The binding site on this CN hydrolase domain-containing protein from Pectobacterium posed a mixed chemical problem. Its helices and loops carried acidic and basic side chains alongside aromatic and aliphatic ones, so a binder had to cover nonpolar surface without burying charges unpaired. The binder was a nanobody (VHH), numbered sequentially along its chain and not by an antibody scheme. All structures and binding outcomes here were computed, not measured.

Target sequence: MIIFQPEKETLFYSKRLLHPDEMPFFKQGMQQTTVSVEGKLIVPAICYESLQPIHALEAANLGADLYVTSVAKSSNGVVRAYAHYPEIAREYDMFILMANAVGHADNFICAGQSAIWDREGKLLIQADATHEALLILDTETDKVTIIEKDLLFQS

Starting nanobody: EVQLQESGGGLVQAGGSLRLSCAASGRTSSVDSMGWFRQAPGKEREFVAEIIFGGGTTYYADSVKGRFTISRDNAKNTVYLQMNSLKPEDTAVYYCAAFRYGEVDIEYWGQGTQVTVSS

Co-folded model of the target and the binder:
Amino acid sequence: MIIFQPEKETLFYSKRLLHPDEMPFFKQGMQQTTVSVEGKLIVPAICYESLQPIHALEAANLGADLYVTSVAKSSNGVVRAYAHYPEIAREYDMFILMANAVGHADNFICAGQSAIWDREGKLLIQADATHEALLILDTETDKVTIIEKDLLFQS
Amino acid sequence: EVQLQESGGGLVQAGGSLRLSCAASGRTSSVDSMGWFRQAPGKEREFVAEIIFGGGTTYYADSVKGRFTISRDNAKNTVYLQMNSLKPEDTAVYYCAAFRYGEVDIEYWGQGTQVTVSS
Repeated sequence: MIIFQPEKETLFYSKRLLHPDEMPFFKQGMQQTTVSVEGKLIVPAICYESLQPIHALEAANLGADLYVTSVAKSSNGVVRAYAHYPEIAREYDMFILMANAVGHADNFICAGQSAIWDREGKLLIQADATHEALLILDTETDKVTIIEKDLLFQS
Repeated sequence: EVQLQESGGGLVQAGGSLRLSCAASGRTSSVDSMGWFRQAPGKEREFVAEIIFGGGTTYYADSVKGRFTISRDNAKNTVYLQMNSLKPEDTAVYYCAAFRYGEVDIEYWGQGTQVTVSS
């Protein structure tokens, strides 16, 4: 994961918790990258590790305000995530932002539905299953906005 | 490579209880979690409950919290769904599912068992 911030050096985050099937082909990251924005702490998670309770617990122990996941989930995976992430948000008092892919991946279709949950586990905003979108959370006001790809290119 | 067999469905009056079972066979050592989904006629399949094998964490749909309990018998590779205080809206085909986590999750599904709750 590559992290960009205005007027700041680019950060790199390597996945820390690998599935056993990944270990022959990939090297584990050694350090959790965090991002601070206006006094809010953001902790990223990549795929498999976002499903591991220990990763979310470590984010909470660092004082995370926002837990941001980058995933590739089918429709059934999304339904499961929609049950899991609200509980994690409530348990650790964090916003959770899920960025899920759309379109064909390997032998399945990613079901989109990227979403944001607040600290009480309430679903604030949800993208559809098929269109690319930008989900925006204002960390000062907690307001959310969605911009879909087709609307992004309208003048 | 993983086969799932549900049992325990049937007809029950509202307020009653049922216990569903799901026996897993085949290459079960690679399974990271098991759970239950349900599908009522004319509706999309919906999540009911899941148990994560590492640590035993459980998750539930809001509509079943406090009424349903998922549990696991590791010695028998079997997962149970105890359904209490059943309502007519719980009427559905209940599917057992197993998941192997990865960059792409692998899903295994049972054939389903009918649960009918009469008013």

Each variant was made from the best design so far, called the reference, and compared with it. The starting nanobody was the first reference.

The variant p.Glu103Asp was predicted to bind about as tightly as the reference. In CDR3, Glu103 had rested against target Cys47. The shorter Asp kept that contact and formed a salt bridge with target Lys15, but also lay near target Glu22. Attraction and repulsion may have cancelled, and the edit was not kept.

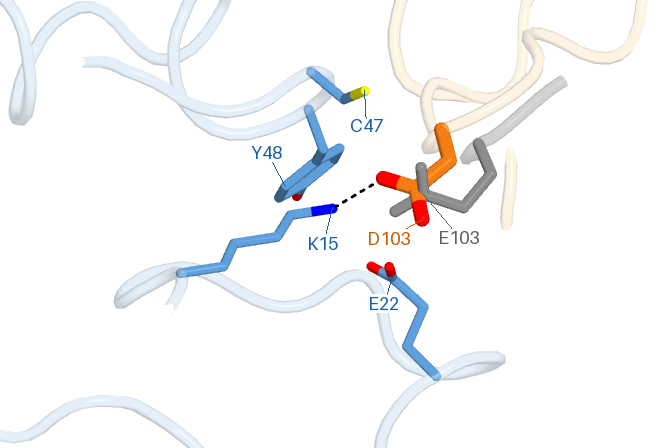
Position 103 in p.Glu103Asp beside target Lys15, Glu22 and Cys47, with the old side chain gray, the new one orange and target residues blue. Each close-up shows one of several predicted models, with close polar atoms joined by dashes; the text follows the consensus of the predictions, so the two can differ.

For p.Tyr59Trp + p.Tyr101Phe, predicted binding was weaker. Tyr59 in CDR2 had packed against target His84 and Glu87. Tyr101 in CDR3 had touched target Tyr48 and Leu51 and hydrogen-bonded to Arg80, a bond Phe has no hydroxyl to make. The variant had no reliable pose, which left the cause open.

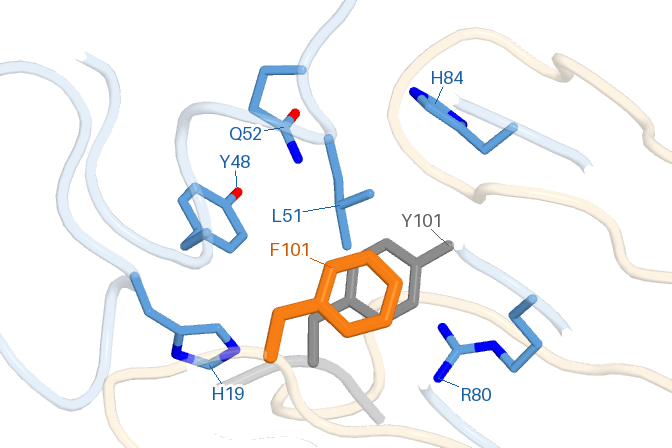
The p.Tyr101Phe edit with target Tyr48, Leu51 and Arg80.

With p.Asp105Glu, the nanobody was predicted to bind more tightly. Asp105 in CDR3 had formed a salt bridge with target Arg80, whereas Glu paired with both Arg80 and Lys73. The extra methylene probably placed the carboxylate better between the two positive charges. This variant became the reference.

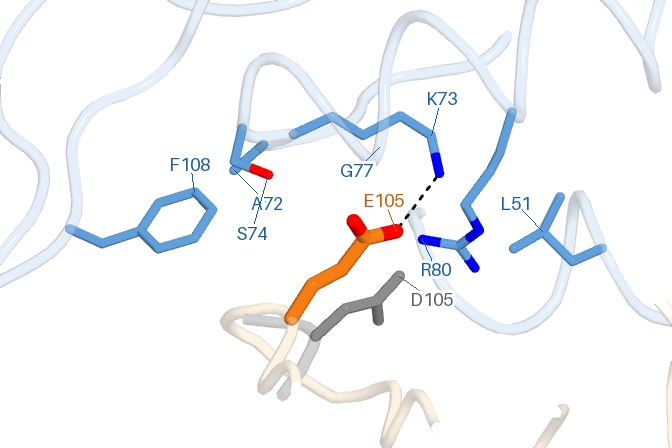
The p.Asp105Glu edit with target Lys73 and Arg80.

The combination p.Gly54Asn + p.Tyr101Leu + p.Val104Met was computed to be favorable. In CDR2, Gly54 had only grazed target Pro53, while Asn hydrogen-bonded to target Gln52. Leu101 still packed against target Tyr48 and Leu51, but gave up the tyrosine's hydrogen bonds to His19 and Arg80. Met104, like Val, lay against target Phe108. No single edit could be credited, and all three were carried forward.

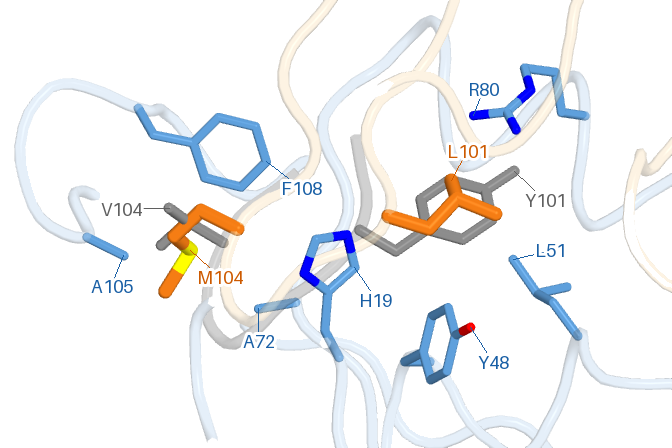
The p.Tyr101Leu and p.Val104Met edits with target Tyr48, Leu51, Arg80 and Phe108.

The predicted effect of p.Ser33Trp + p.Met104Leu was strongly negative. Ser33 in CDR1 had sat at the edge of target Arg80, and Met104 against target Phe108. A bulky indole may not have fitted near the arginine, but without a dependable model the Leu could not be cleared.

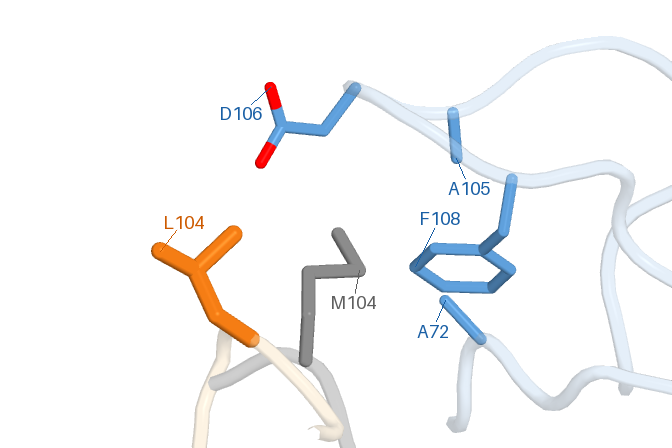
The p.Met104Leu edit with target Ala105 and Phe108.

The pair p.Ile52Leu + p.Tyr59Arg was expected to hurt binding. Leu52 in CDR2 stayed, like Ile, in marginal contact with target Leu51 and His84. Arg59 lay along target Ala83, His84 and Glu87 and hydrogen-bonded to His84, while binder Glu50 lost its own bond to that histidine. The exchange may have been a poor one.

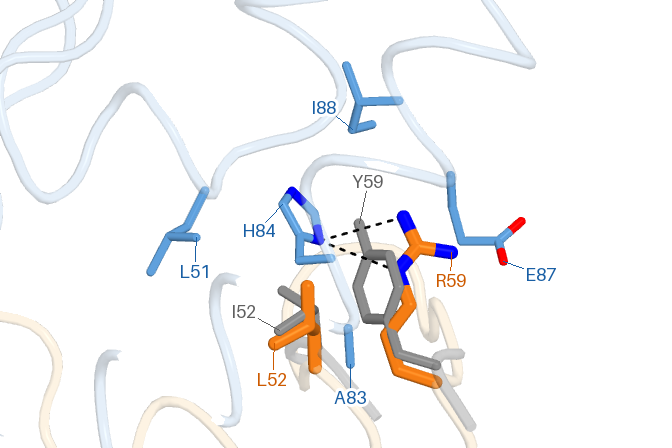
The p.Ile52Leu and p.Tyr59Arg edits with target Leu51, Ala83, His84 and Glu87.

Predicted binding was much weaker for p.Ser33Val + p.Ile52Val. Val33 pressed against target Arg80, which Ser had only brushed, and Val52 made slight contact with target Leu51 and Pro53. The hydrogen bond to target His84 passed from binder Glu50 to Tyr59. Crowding beside Arg80 might have disturbed this polar network.

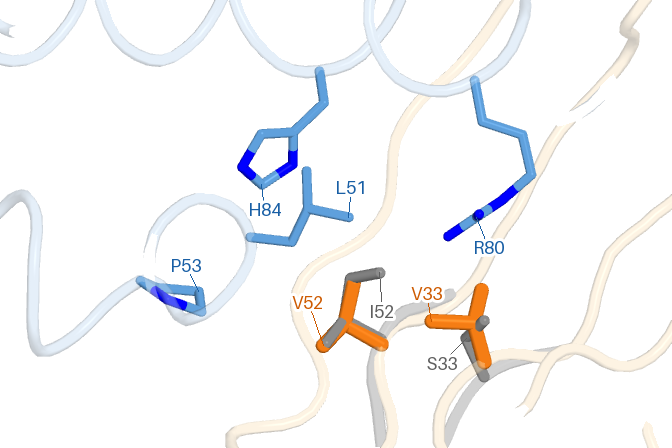
The p.Ser33Val and p.Ile52Val edits with target Leu51, Pro53, Arg80 and His84.

The single edit p.Glu50Asn was computed to be highly unfavorable. Glu50 in CDR2 had formed a salt bridge with target Arg80 and a hydrogen bond with His84. Asn, shorter and neutral, cannot supply that ion pair, which plausibly explained why no convincing pose emerged.

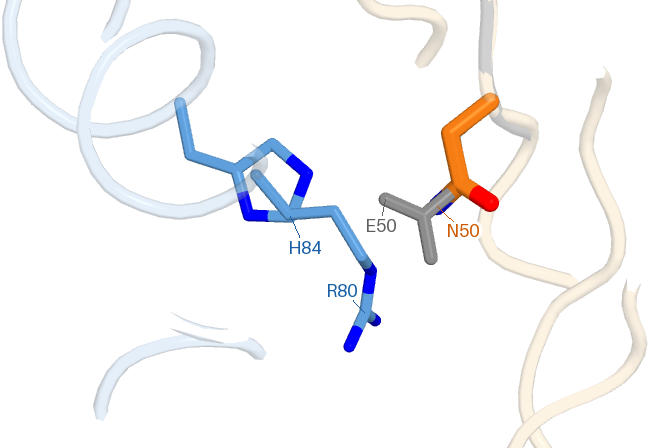
The p.Glu50Asn variant laid onto the earlier design's pose, with target Arg80 and His84.

For p.Thr57Ser + p.Gly102Thr, the predicted effect was positive. Position 57 in CDR2 skimmed target Pro53 both before and after. In CDR3, Gly102 had hardly reached target His19, whereas Thr packed against His19 and Asp21, and binder Glu103 gained packing against target Cys47. The closer CDR3 fit was a plausible cause, though not an isolated one. Both edits entered the reference.

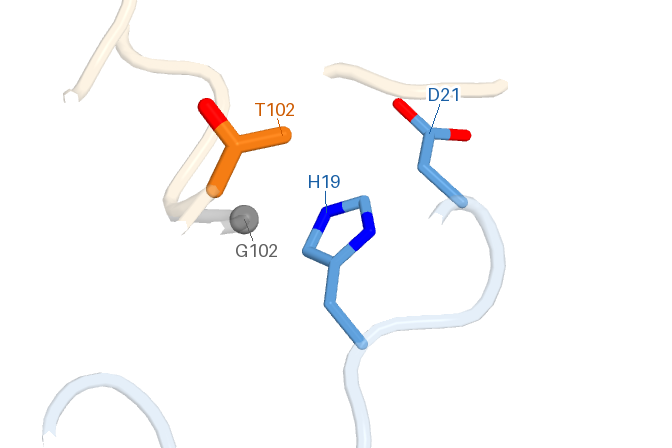
The p.Gly102Thr edit with target His19 and Asp21.

The variant p.Phe99Lys + p.Thr102Lys was predicted to bind far more weakly. Phe99 in CDR3 had lain against target Arg80, and Thr102 against target His19 and Asp21. No trustworthy pose was obtained, but exchanging an aromatic ring for a positive charge beside an arginine could have caused repulsion.

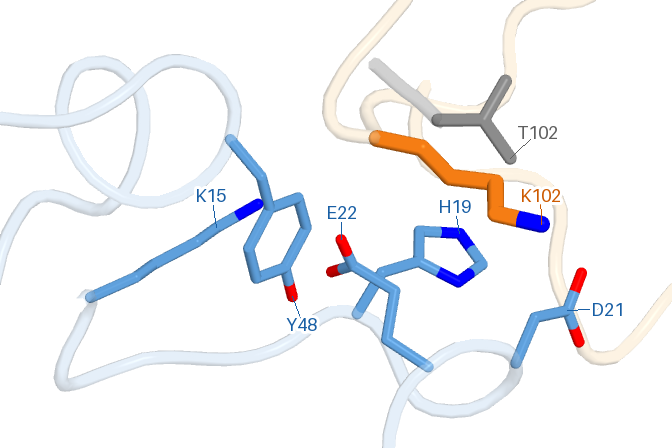
The p.Thr102Lys edit with target Lys15, His19, Asp21 and Glu22.

Restoring two starting residues, p.Leu101Tyr + p.Met104Val was computed to be unfavorable. Tyr101 recovered its hydrogen bond to target Arg80. However, Val104 touched only target Phe108, where Met had by now also reached Ala105. Binder Thr102 and Glu103 lost their packing against target Asp21 and Cys47, respectively. The regained bond apparently did not offset a looser loop.

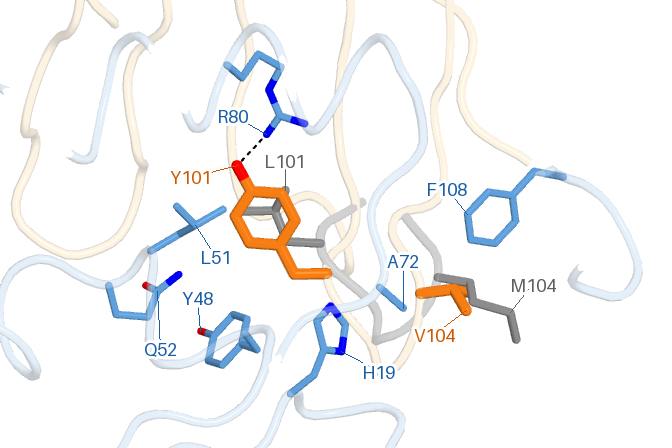
The p.Leu101Tyr and p.Met104Val edits with target Tyr48, Leu51, Arg80 and Phe108.

The pair p.Met104Val + p.Glu105Asp was expected to hurt considerably. Val104 again missed target Ala105, and packing against target Asp21 shifted from binder Thr102 to Arg100. Asp105 retained salt bridges to both target Lys73 and Arg80, so the contacts did not fully explain the size of the drop.

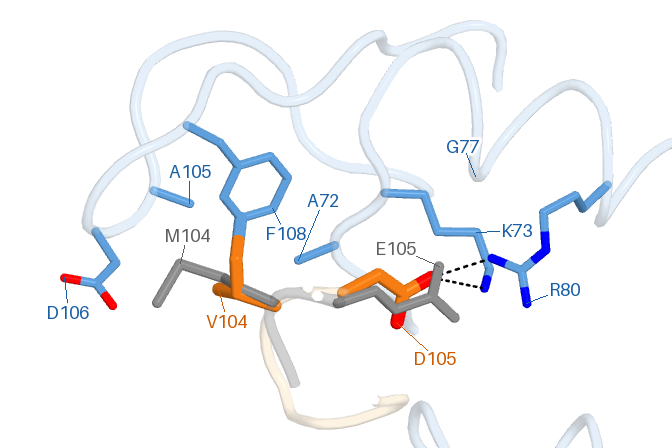
The p.Met104Val and p.Glu105Asp edits with target Lys73, Arg80, Ala105 and Phe108.

With p.Tyr59Arg + p.Glu107Gly, predicted binding was far weaker. Tyr59 had covered target Ala83, His84 and Glu87, and Glu107 in CDR3 had hydrogen-bonded to target Ser74 and Asn76. Gly has no side chain for such bonds. The pose was uncertain, and either edit could have been responsible.

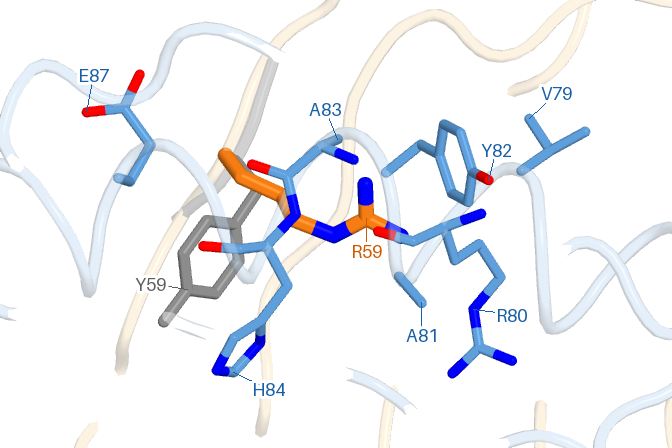
The p.Tyr59Arg edit, with the variant laid onto the earlier design's pose, beside target Ala83, His84 and Glu87.

The combination p.Ile52Met + p.Glu103Asp was expected to help. Ile52 had only brushed target Leu51, while the longer Met packed against target His84. Asp103 again paired with target Lys15 while remaining near Glu22, and binder Leu101 lost contact with target Leu51. The Asp edit alone had been neutral, which pointed tentatively to Met52, although the background had since changed. Both were retained.

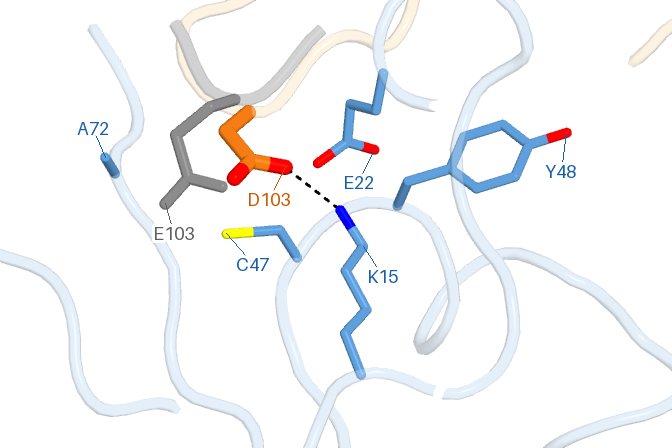
The p.Glu103Asp edit with target Lys15, Glu22 and Cys47.

Predicted binding was essentially unchanged by p.Met104Phe. The ring kept the methionine's contacts with target Ala105 and Phe108 and added Ala72. This nonpolar patch seemed to accept either large side chain, and the reference kept Met.

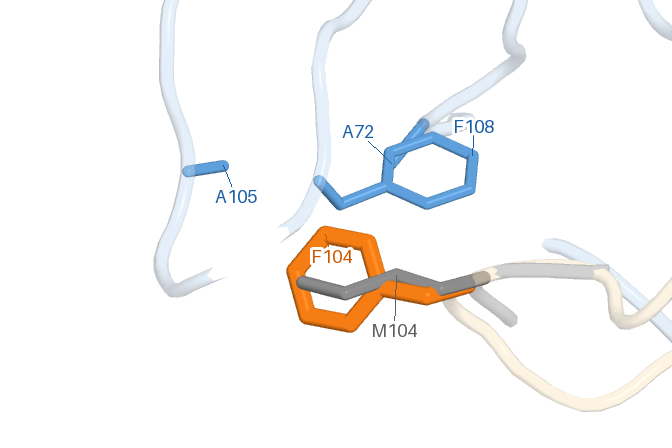
The p.Met104Phe edit with target Ala72, Ala105 and Phe108.

The best design overall carried p.Ile52Met + p.Gly54Asn + p.Thr57Ser + p.Tyr101Leu + p.Gly102Thr + p.Glu103Asp + p.Val104Met + p.Asp105Glu. It was predicted to bind far more tightly than the starting nanobody, with a confidently modelled interface.

Final nanobody: EVQLQESGGGLVQAGGSLRLSCAASGRTSSVDSMGWFRQAPGKEREFVAEIMFNGGSTYYADSVKGRFTISRDNAKNTVYLQMNSLKPEDTAVYYCAAFRLTDMEIEYWGQGTQVTVSS

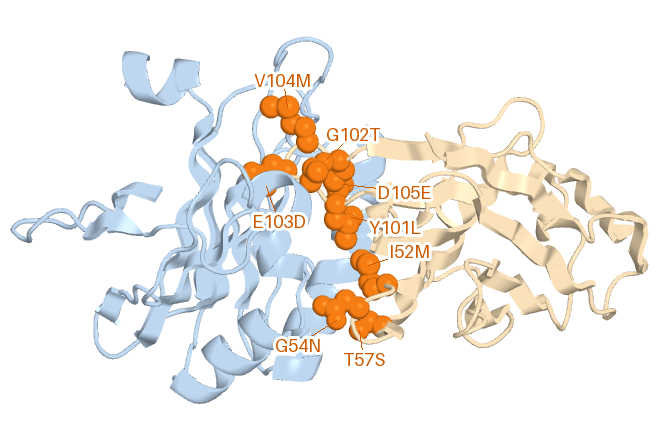
The final complex, with the target pale blue, the binder pale orange and side chains that differ from the start as orange spheres.

Overall, the predictions favored surrounding target Arg80 with acidic and aromatic side chains: binder Glu50 and Glu105 for charge pairing, and Phe37, Phe47 and Phe99 for packing. The two glutamates had the clearest support, since each was tested by a single edit.

Around that center, the favored design placed Met52 and Tyr59 against target His84, Leu101 against target Tyr48, and a large nonpolar residue at binder position 104 against target Ala105 and Phe108. Polar contacts came from binder Asn54, Lys65, Arg100, Asp103 and Glu107, which met target Gln52, Glu87, Asp21, Lys15 and Asn76, respectively.

The predictions argued most directly against swapping binder Glu50 for a shorter, neutral residue. On evidence from combined edits only, they also disfavored enlarging Ser33, replacing Tyr59, returning to Val104, removing the Glu107 side chain, and placing lysines at binder positions 99 and 102.